# Designing a minibinder for TraA

Our target is the plasmid transfer protein TraA, from an unclassified Embleya.

Here is the target: MSNPILGDTELITDVALREYCDRARKAFRLLAIELNVSAEELQAFLKEVPDPPAGSGFSPSHKRARLIAGHVRTAADASQHAAASMVRAWRSFERQYELEMNPTKKKSARAFGFEGN

And here is the starting binder: SELLEELEELYDELEELIKDEEADNFNEQAKVFQKIRKKIKEAKEAGISKKEVFDIQRDAKKRNPDNQIGKVYFTSLGRHIRKLWPDEDDDDDD

Folding the sequences together gives this model.
Amino acid sequence: MSNPILGDTELITDVALREYCDRARKAFRLLAIELNVSAEELQAFLKEVPDPPAGSGFSPSHKRARLIAGHVRTAADASQHAAASMVRAWRSFERQYELEMNPTKKKSARAFGFEGN
Amino acid sequence: SELLEELEELYDELEELIKDEEADNFNEQAKVFQKIRKKIKEAKEAGISKKEVFDIQRDAKKRNPDNQIGKVYFTSLGRHIRKLWPDEDDDDDD
């Protein structure tokens, strides 16, 4: 593969991390939409396959179509959740490293002191 | 017609949902997309022409030329329309 899907940026700065998380979120979101559209088209297509013979042990084509498209829809939902996880990864970084990202706040951070004096 | 007006309103709704590519409205998009597919089928069953339905899809695509999400939806809807009116595609190939 000549081009990595998420790029080739080293994650060594907060700016690089934010851009990576945003890039990954957008890729997973678009993939979720594409998979969901594919599921709808696949289901519609498979519903038109003639029903199997009576006594064959197989369900009618509309049920078989829903089953298969359902697996593709599960993949779409997983991709949507992956996109949400990239948002949470960035938000978690912001919370965990707020002092490092806000040096002025760090210099003035006597909002909670140990009053053992 | 009422069906065509309703179809246009659904396209407007989808276009509003995809306008902000950073919005988290995946489930709303999926629901409106399904409604559009069903309305197109209803239009075919009501005897509405391919041209009337396709003009709405083409206008929506033209309004959103650089939207990647829109490209996915409108391309799929074009395929859906062509599948429902298959004989008219032969005339377009000249």
């Amino acid at each position: 593969m000549s081009n990595p899907i998420l790029g080739d940026t080293e994650l060594i700065t907060d700016v690089a991390l934010r851009e990576y998380c945003d890039r990954a979120r957008k890729a997973f979101r678009l993939l979720a939409i594409e998979l969901n559209v594919s599921a709808e088209e696949l289901q519609a297509f498979l519903k038109e396959v003639p029903d199997p013979p009576a006594g064959s042990g197989f369900s009618p084509s509309h049920k078989r179509a829903r089953l298969i498209a359902g697996h593709v829809r599960t993949a779409a939902d997983a991709s949507q959740h992956a996109a949400a996880s990239m948002v949470r990864a960035w938000r978690s970084f912001e919370r965990q490293y707020e002092l490092e990202m806000n040096p002025t706040k760090k210099k003035s951070a006597r909002a909670f002191g140990f009053e053992g004096n | 017609s009422e069906l065509l007006e309703e179809l246009e309103e659904l396209y407007d709704e989808l276009e509003e949902l995809i306008k902000d590519e950073e919005a988290d409205n995946f489930n709303e998009q999926a629901k409106v997309f399904q409604k559009i597919r069903k309305k197109i089928k209803e239009a075919k069953e009501a005897g509405i022409s391919k041209k009337e339905v396709f003009d709405i899809q083409r206008d929506a695509k033209k309004r959103n030329p650089d939207n990647q999400i829109g490209k996915v939806y409108f391309t799929s809807l074009g395929r859906h329309i062509r599948k429902l009116w298959p004989d008219e595609d032969d005339d377009d190939d000249d």

Every structure and binding outcome we discuss comes from computer prediction, not from measurement at the bench.

## Helix 2 and its surroundings

We begin with F26Y and Q34K. The binder's Phe26 rests against target Ala32, Ile33, Asn36 and Gln80, while its Gln34 hydrogen-bonds to target Glu40. In this variant, predicted recognition improves over the start, making it the current lead. Tyr26 keeps the same neighbors, Lys34 touches Glu40 without the hydrogen bond, and binder Asp20 loses a backbone bond to target Arg29. Positive charge near Glu40 may help, but we cannot separate the two replacements.

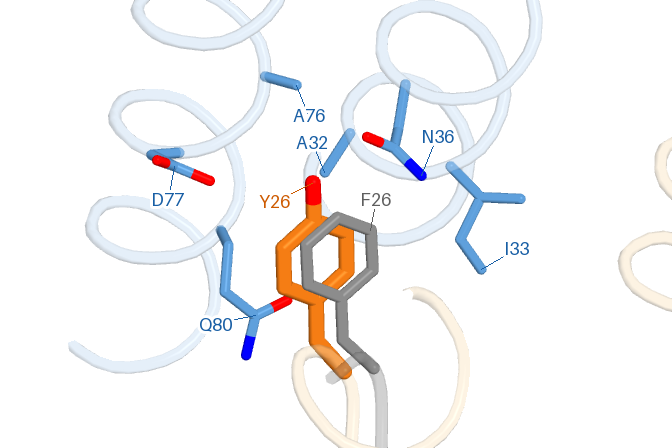
F26Y near target Ala32, Ile33, Asn36 and Gln80, with the old side chain gray, the new one orange and target residues blue. These views use one predicted model apiece and draw its polar contacts as dashes; the discussion ignores those that don't recur across predictions.

Building on that lead, we try Q29I and E45K. Binder Gln29 grazes target Ile33, and binder Glu45 has no steady partner. The modelled interface becomes far weaker, so we keep neither. Ile29 now brushes target Arg29, a small shift that hardly explains the loss.

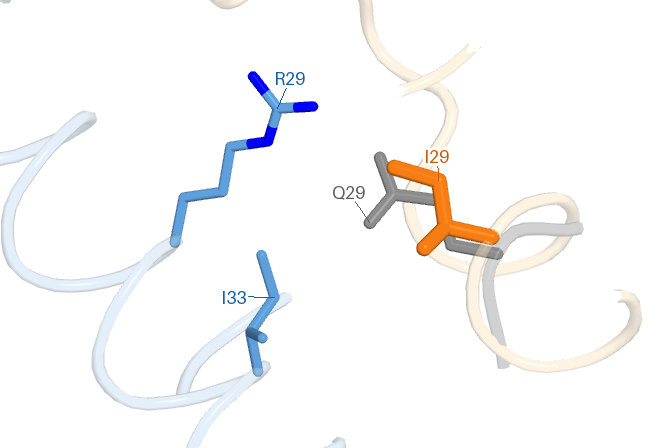
Q29I beside target Arg29 and Ile33.

Now take Y26I, Q29S, S76I and R79K. Binder Tyr26 and Gln29 meet the target around Ile33, while Ser76 and Arg79, on helix 4, hold target Glu41 by a hydrogen bond and a salt bridge. Predicted binding falls far short of the current lead. The binder cannot be placed reliably, so disrupted packing or pairing is only a guess.

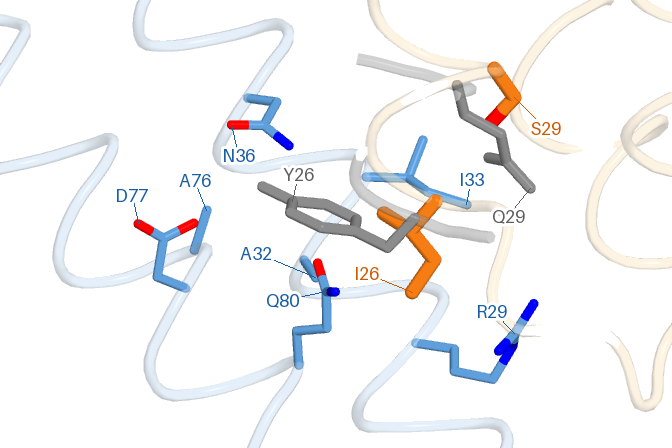
Y26I and Q29S near target Arg29, Ile33, Asn36 and Gln80.

What about F33Y with S49P? Binder Phe33 lies against target Val37 and Glu40, while Ser49, in a binder loop, makes no lasting contact. The model expects binding to hold, and the lead stays. Tyr33 has the same partners, suggesting room for a hydroxyl on the ring.

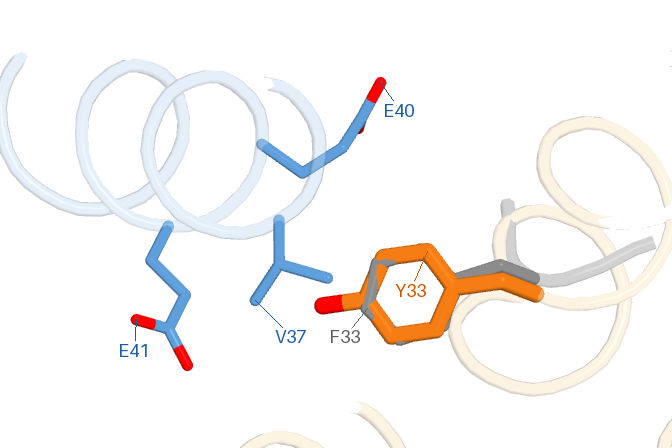
F33Y beside target Val37, Glu40 and Glu41.

## The acidic loop and the adjoining helix

Next come E21P, E22S, F33L and K83A. Binder Glu21 makes backbone hydrogen bonds with target Arg25 and Arg29, and Glu22 pairs with Arg25. Binder Phe33 covers target Val37, and Lys83 skims target Phe45. Predicted recognition is much poorer than in the current lead. No dependable arrangement emerges, though losing a salt bridge and an aromatic ring could both matter.

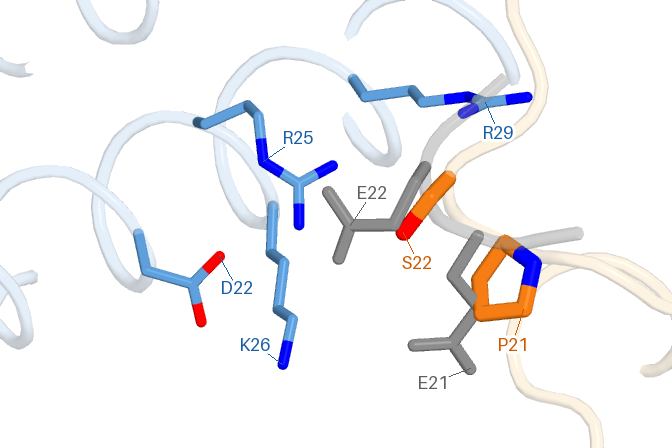
E21P and E22S near target Asp22, Arg25, Lys26 and Arg29.

Q29I returns, this time with F54W. Binder Gln29 lightly touches target Ile33, while Phe54, on helix 3, has no steady target contact. The computed interface becomes weaker, and we keep the lead. Ile29 again only brushes target Arg29, and Trp54 finds no partner. That casts suspicion on Q29I in this setting, although we have not seen it alone.

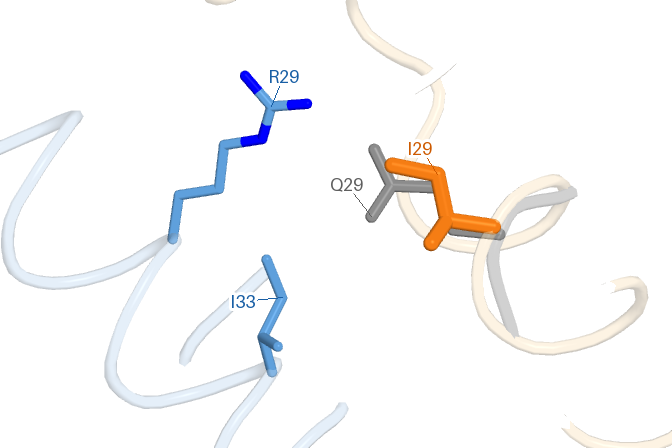
Q29I with target Arg29 and Ile33.

Consider N27G, A30V, K34R and G47K. Binder Ala30 grazes target Asn36 and Lys34 leans on target Glu40, while binder Asn27 and Gly47 lack steady partners. Predicted binding parallels the current lead, which stays. Val30 settles against Asn36, and Arg34 forms a salt bridge with Glu40 but also approaches target Arg73. Repulsion there may offset the gains.

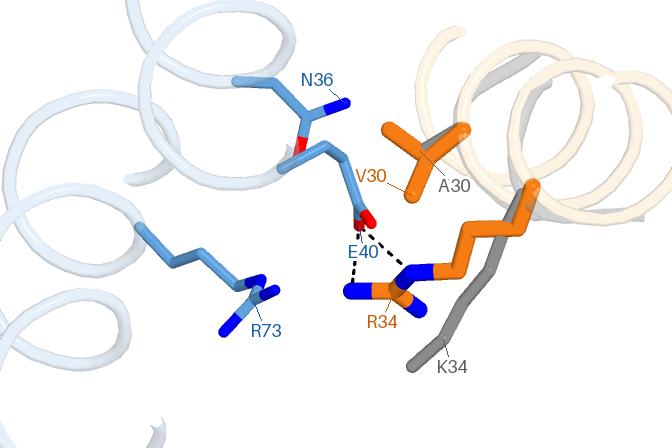
K34R and A30V near target Asn36, Glu40 and Arg73.

Now we combine E21M, F33Q, I69V and R79V. Binder Glu21 bonds to target Arg25 and Arg29, Phe33 covers target Val37, Ile69 meets target Arg29 and Ile33, and Arg79 pairs with target Glu41. The model expects binding to fall sharply. It offers no trustworthy placement, perhaps because hydrophobic surface and a charge pair disappear together.

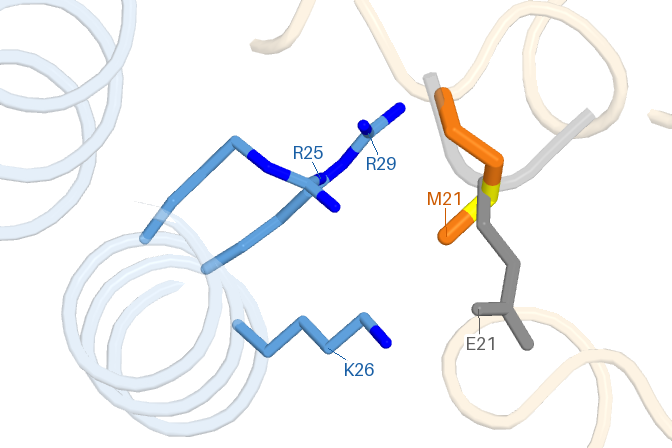
E21M beside target Arg25, Lys26 and Arg29.

Our next variant carries E21Q, E22D, F33H and K34H. The binder's two glutamates engage target Arg25, and its Phe33 and Lys34 both touch target Glu40. Predicted recognition is poorer than in the current lead. Binder Asp22 keeps the salt bridge and His34 hydrogen-bonds to Glu40, but Gln21 bonds only to target Arg29. His33 retains its neighbors, though its more polar ring may suit target Val37 less well.

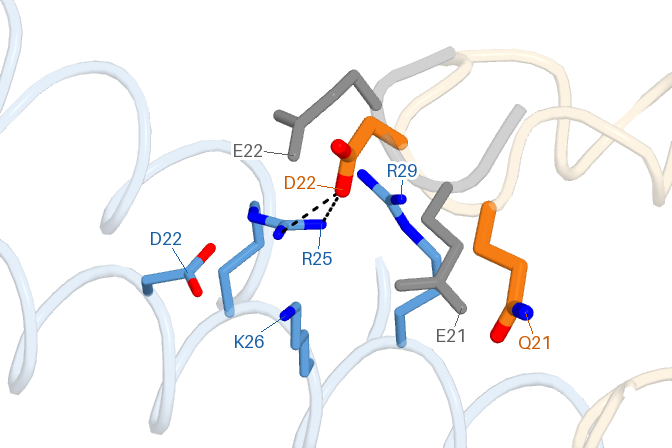
E22D and E21Q near target Asp22, Arg25 and Arg29.

## Along helix 4

Take D20E with Q68I. Binder Asp20 just reaches target Arg29, and Gln68 rests on target Leu30. The modelled interface becomes neither stronger nor weaker, so the lead stands. Both contacts persist, and a more hydrophobic partner for Leu30 brings no evident benefit.

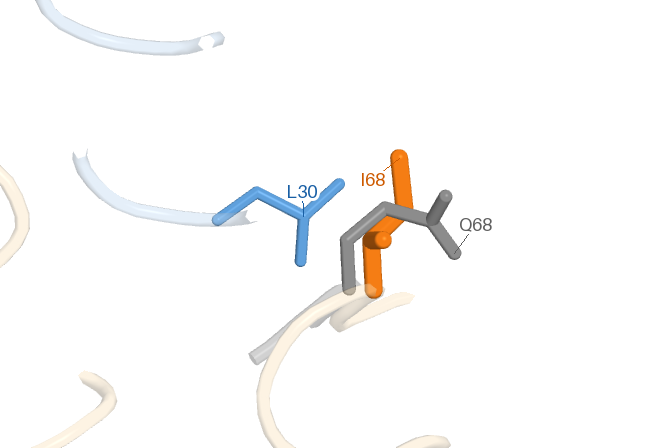
Q68I beside target Leu30.

Staying here, we try Q68E and I69V. Binder Gln68 touches target Leu30, and Ile69 sits against target Arg29 and Ile33. Predicted binding roughly matches the current lead, which we retain. Glu68 only skims Leu30, while Val69 keeps Ile33 and lets go of Arg29. The diminished contacts seem dispensable.

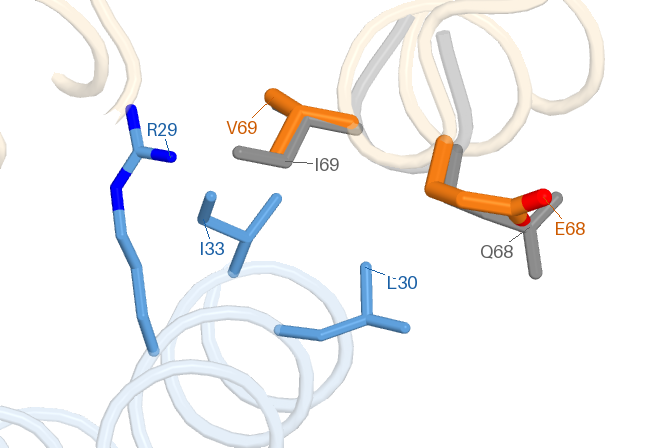
I69V and Q68E near target Arg29, Leu30 and Ile33.

What happens with K34A and S76N? Binder Lys34 lies against target Glu40, and Ser76 hydrogen-bonds to target Glu41. The model expects binding to fall. Ala34 scarcely reaches Glu40, and Asn76 trades the hydrogen bond for contact with target Val37. Binder Arg37 now touches Glu41, apparently without making up for the looser hold on these glutamates.

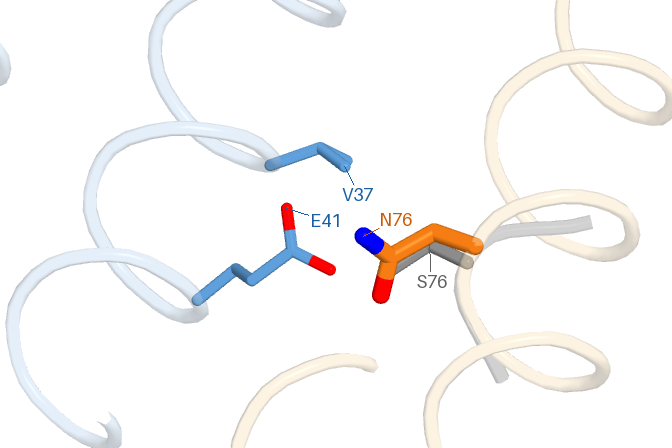
S76N beside target Val37 and Glu41.

Next are Q29A and Y73V. Binder Gln29 brushes target Ile33, while Tyr73 presses against target Ile33 and Val37. Predicted recognition is far poorer than in the current lead. Both new side chains only graze the target, although binder Tyr26 gains a hydrogen bond to target Asn36. Valine is probably too short to cover this hydrophobic patch.

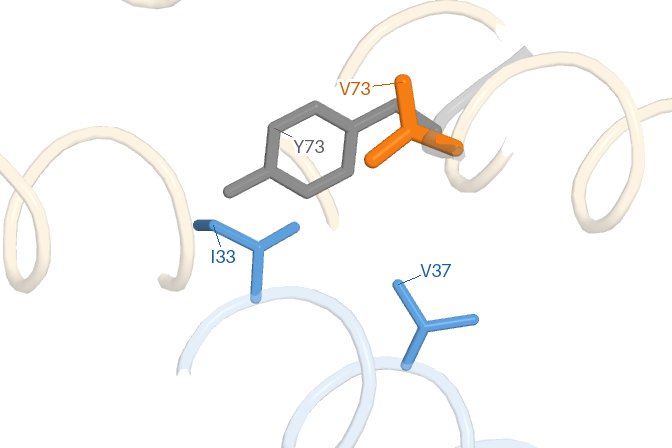
Y73V beside target Ile33 and Val37.

Now come E22D, Q29S, I69V and S76Y. Binder Glu22 pairs with target Arg25, Gln29 and Ile69 border target Ile33, and Ser76 bonds to target Glu41. The computed interface becomes much weaker. Tyr76 spreads over target Glu34, Val37, Ser38 and Glu41, hydrogen-bonding to Ser38, while binder Val72 loses Val37 and Ser29 loses steady contact. The bulky ring may disturb neighboring packing, so touching more of the target need not help.

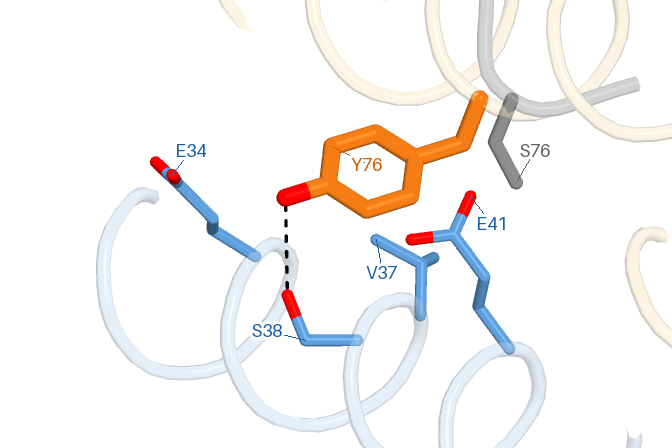
S76Y among target Glu34, Val37, Ser38 and Glu41.

We move to E22N, F33N, S76R and R79I. Binder Glu22 pairs with target Arg25, Phe33 covers target Val37, and Ser76 and Arg79 share target Glu41. Predicted binding trails the current lead by a wide margin. The binder's position is uncertain, but removing salt bridges along with the ring is a plausible cause.

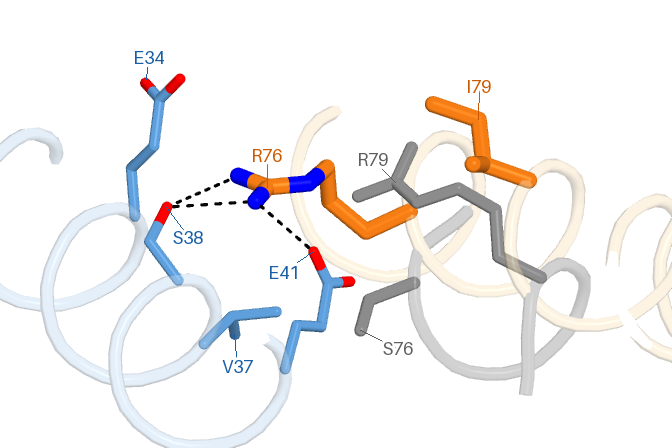
S76R and R79I near target Glu34, Val37, Ser38 and Glu41.

## Around target Arg29, Ile33 and Asn36

Consider E21Q, Q29L, F33N and Y73S. Binder Glu21 bonds to target Arg25 and Arg29, Gln29 skims target Ile33, and Phe33 and Tyr73 both meet target Val37. The model expects binding to drop steeply. We have no reliable complex to inspect, though exchanging both rings for small polar groups probably strips away hydrophobic packing.

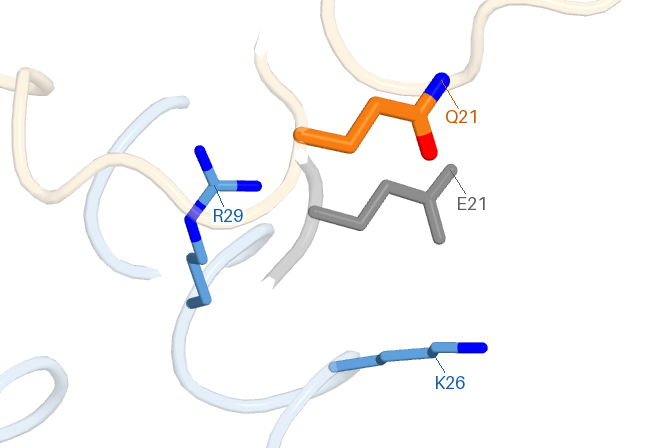
E21Q beside target Lys26 and Arg29.

Then we have E21K and A30G. Binder Glu21 makes those backbone bonds, and Ala30 lightly touches target Asn36. Predicted recognition about equals that of the current lead, which stays. The contacts survive, binder Tyr26 gains a hydrogen bond to target Asp77, and Lys34 forms a salt bridge with target Glu40. Position 21 may tolerate reversed charge because it works through the backbone.

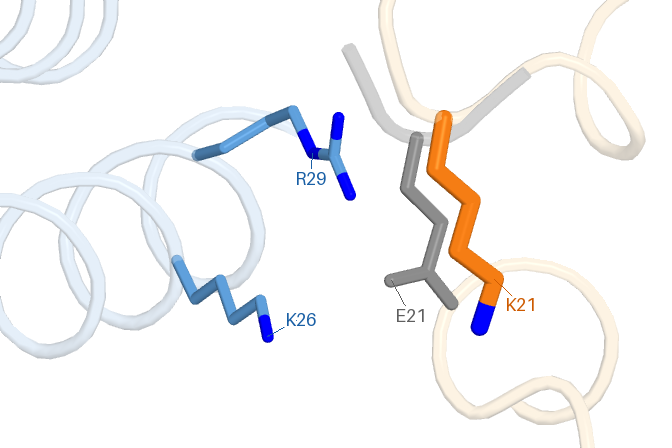
E21K beside target Lys26 and Arg29.

Now take Y26T, Q29I, F33Y and Y73L. Binder Tyr26 lies against target Ala32, Ile33, Asn36 and Gln80, and Gln29 grazes Ile33. Binder Phe33 covers target Val37 and Glu40, and Tyr73 spans Ile33 and Val37. The predicted interface becomes stronger, and this variant is now the current lead.

Binder Thr26, Ile29 and Leu73 all rest against target Ile33, while Tyr33 keeps the ring's partners. Thr26 also touches target Arg29 and Ala32 and, along with binder Asn27, hydrogen-bonds to target Gln80. Binder Ala30 settles onto target Asn36, though Glu21 loses its bond to Arg29. Smaller residues at 26 and 73 may let Ile29 fit as it could not before, but the credit belongs to the combination.

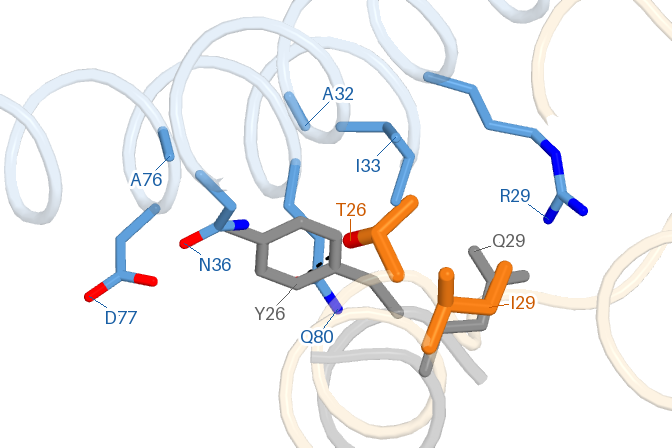
Y26T and Q29I near target Arg29, Ala32, Ile33 and Gln80.

From this lead, we try A30K and K83N. Binder Ala30 contacts target Asn36, and Lys83 lies on target Phe45. Predicted binding parallels the current lead, so neither is kept. Both contacts remain, and Lys30 adds a salt bridge to target Asp77 and a hydrogen bond to target Gln80. However, binder Ala23 and Thr26 lose target Arg29, and binder Asp24 loses its bond to Gln80. The gains and losses may cancel.

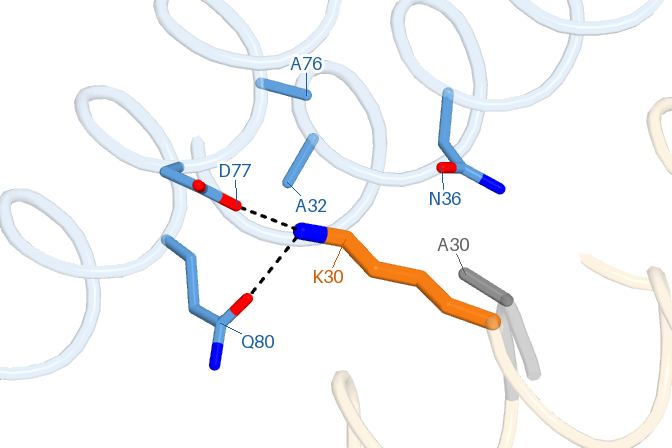
A30K near target Asn36, Asp77 and Gln80.

## The interface as a whole

Our best design comes from Y26T, Q29I, F33Y and Y73L, with Q34K carried forward, and its predicted binding is far better than the starting binder's.

Here is its sequence: SELLEELEELYDELEELIKDEEADNTNEIAKVYKKIRKKIKEAKEAGISKKEVFDIQRDAKKRNPDNQIGKVLFTSLGRHIRKLWPDEDDDDDD

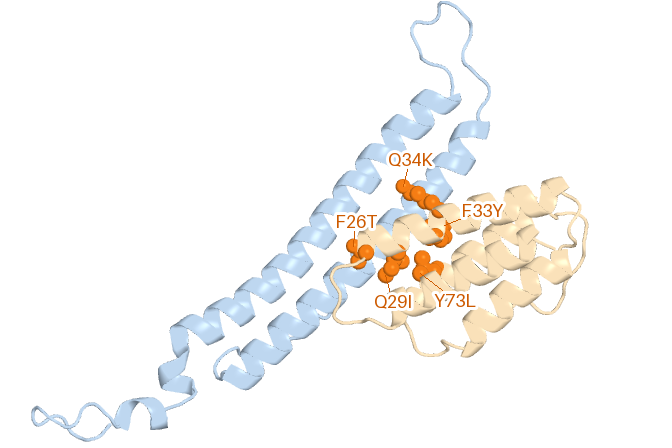
The final complex, with the target pale blue, the binder pale orange and side chains that differ from the start as orange spheres.

So what does TraA want? The predictions favor hydrophobic cover over target Ile33 and Val37, supplied by binder Ile29, Tyr33, Ile69, Val72 and Leu73. Position 33 accepts phenylalanine or tyrosine, and 69 tolerates valine. Ile29 is favored only in the combination with Thr26, Tyr33 and Leu73, so treat these as a set.

Around that center, they favor matched polar partners: binder Thr26 and Asn27 for target Gln80, an acid at 22 for target Arg25, lysine or arginine at 34 for target Glu40, and binder Ser76 and Arg79 for target Glu41. Binder positions 21, 30 and 68 appear more forgiving.

Although every replacement comes in company, the predictions argue against giving up the hydrophobic ring at binder position 33, shrinking 73 to valine or serine, enlarging Ser76 or replacing Arg79.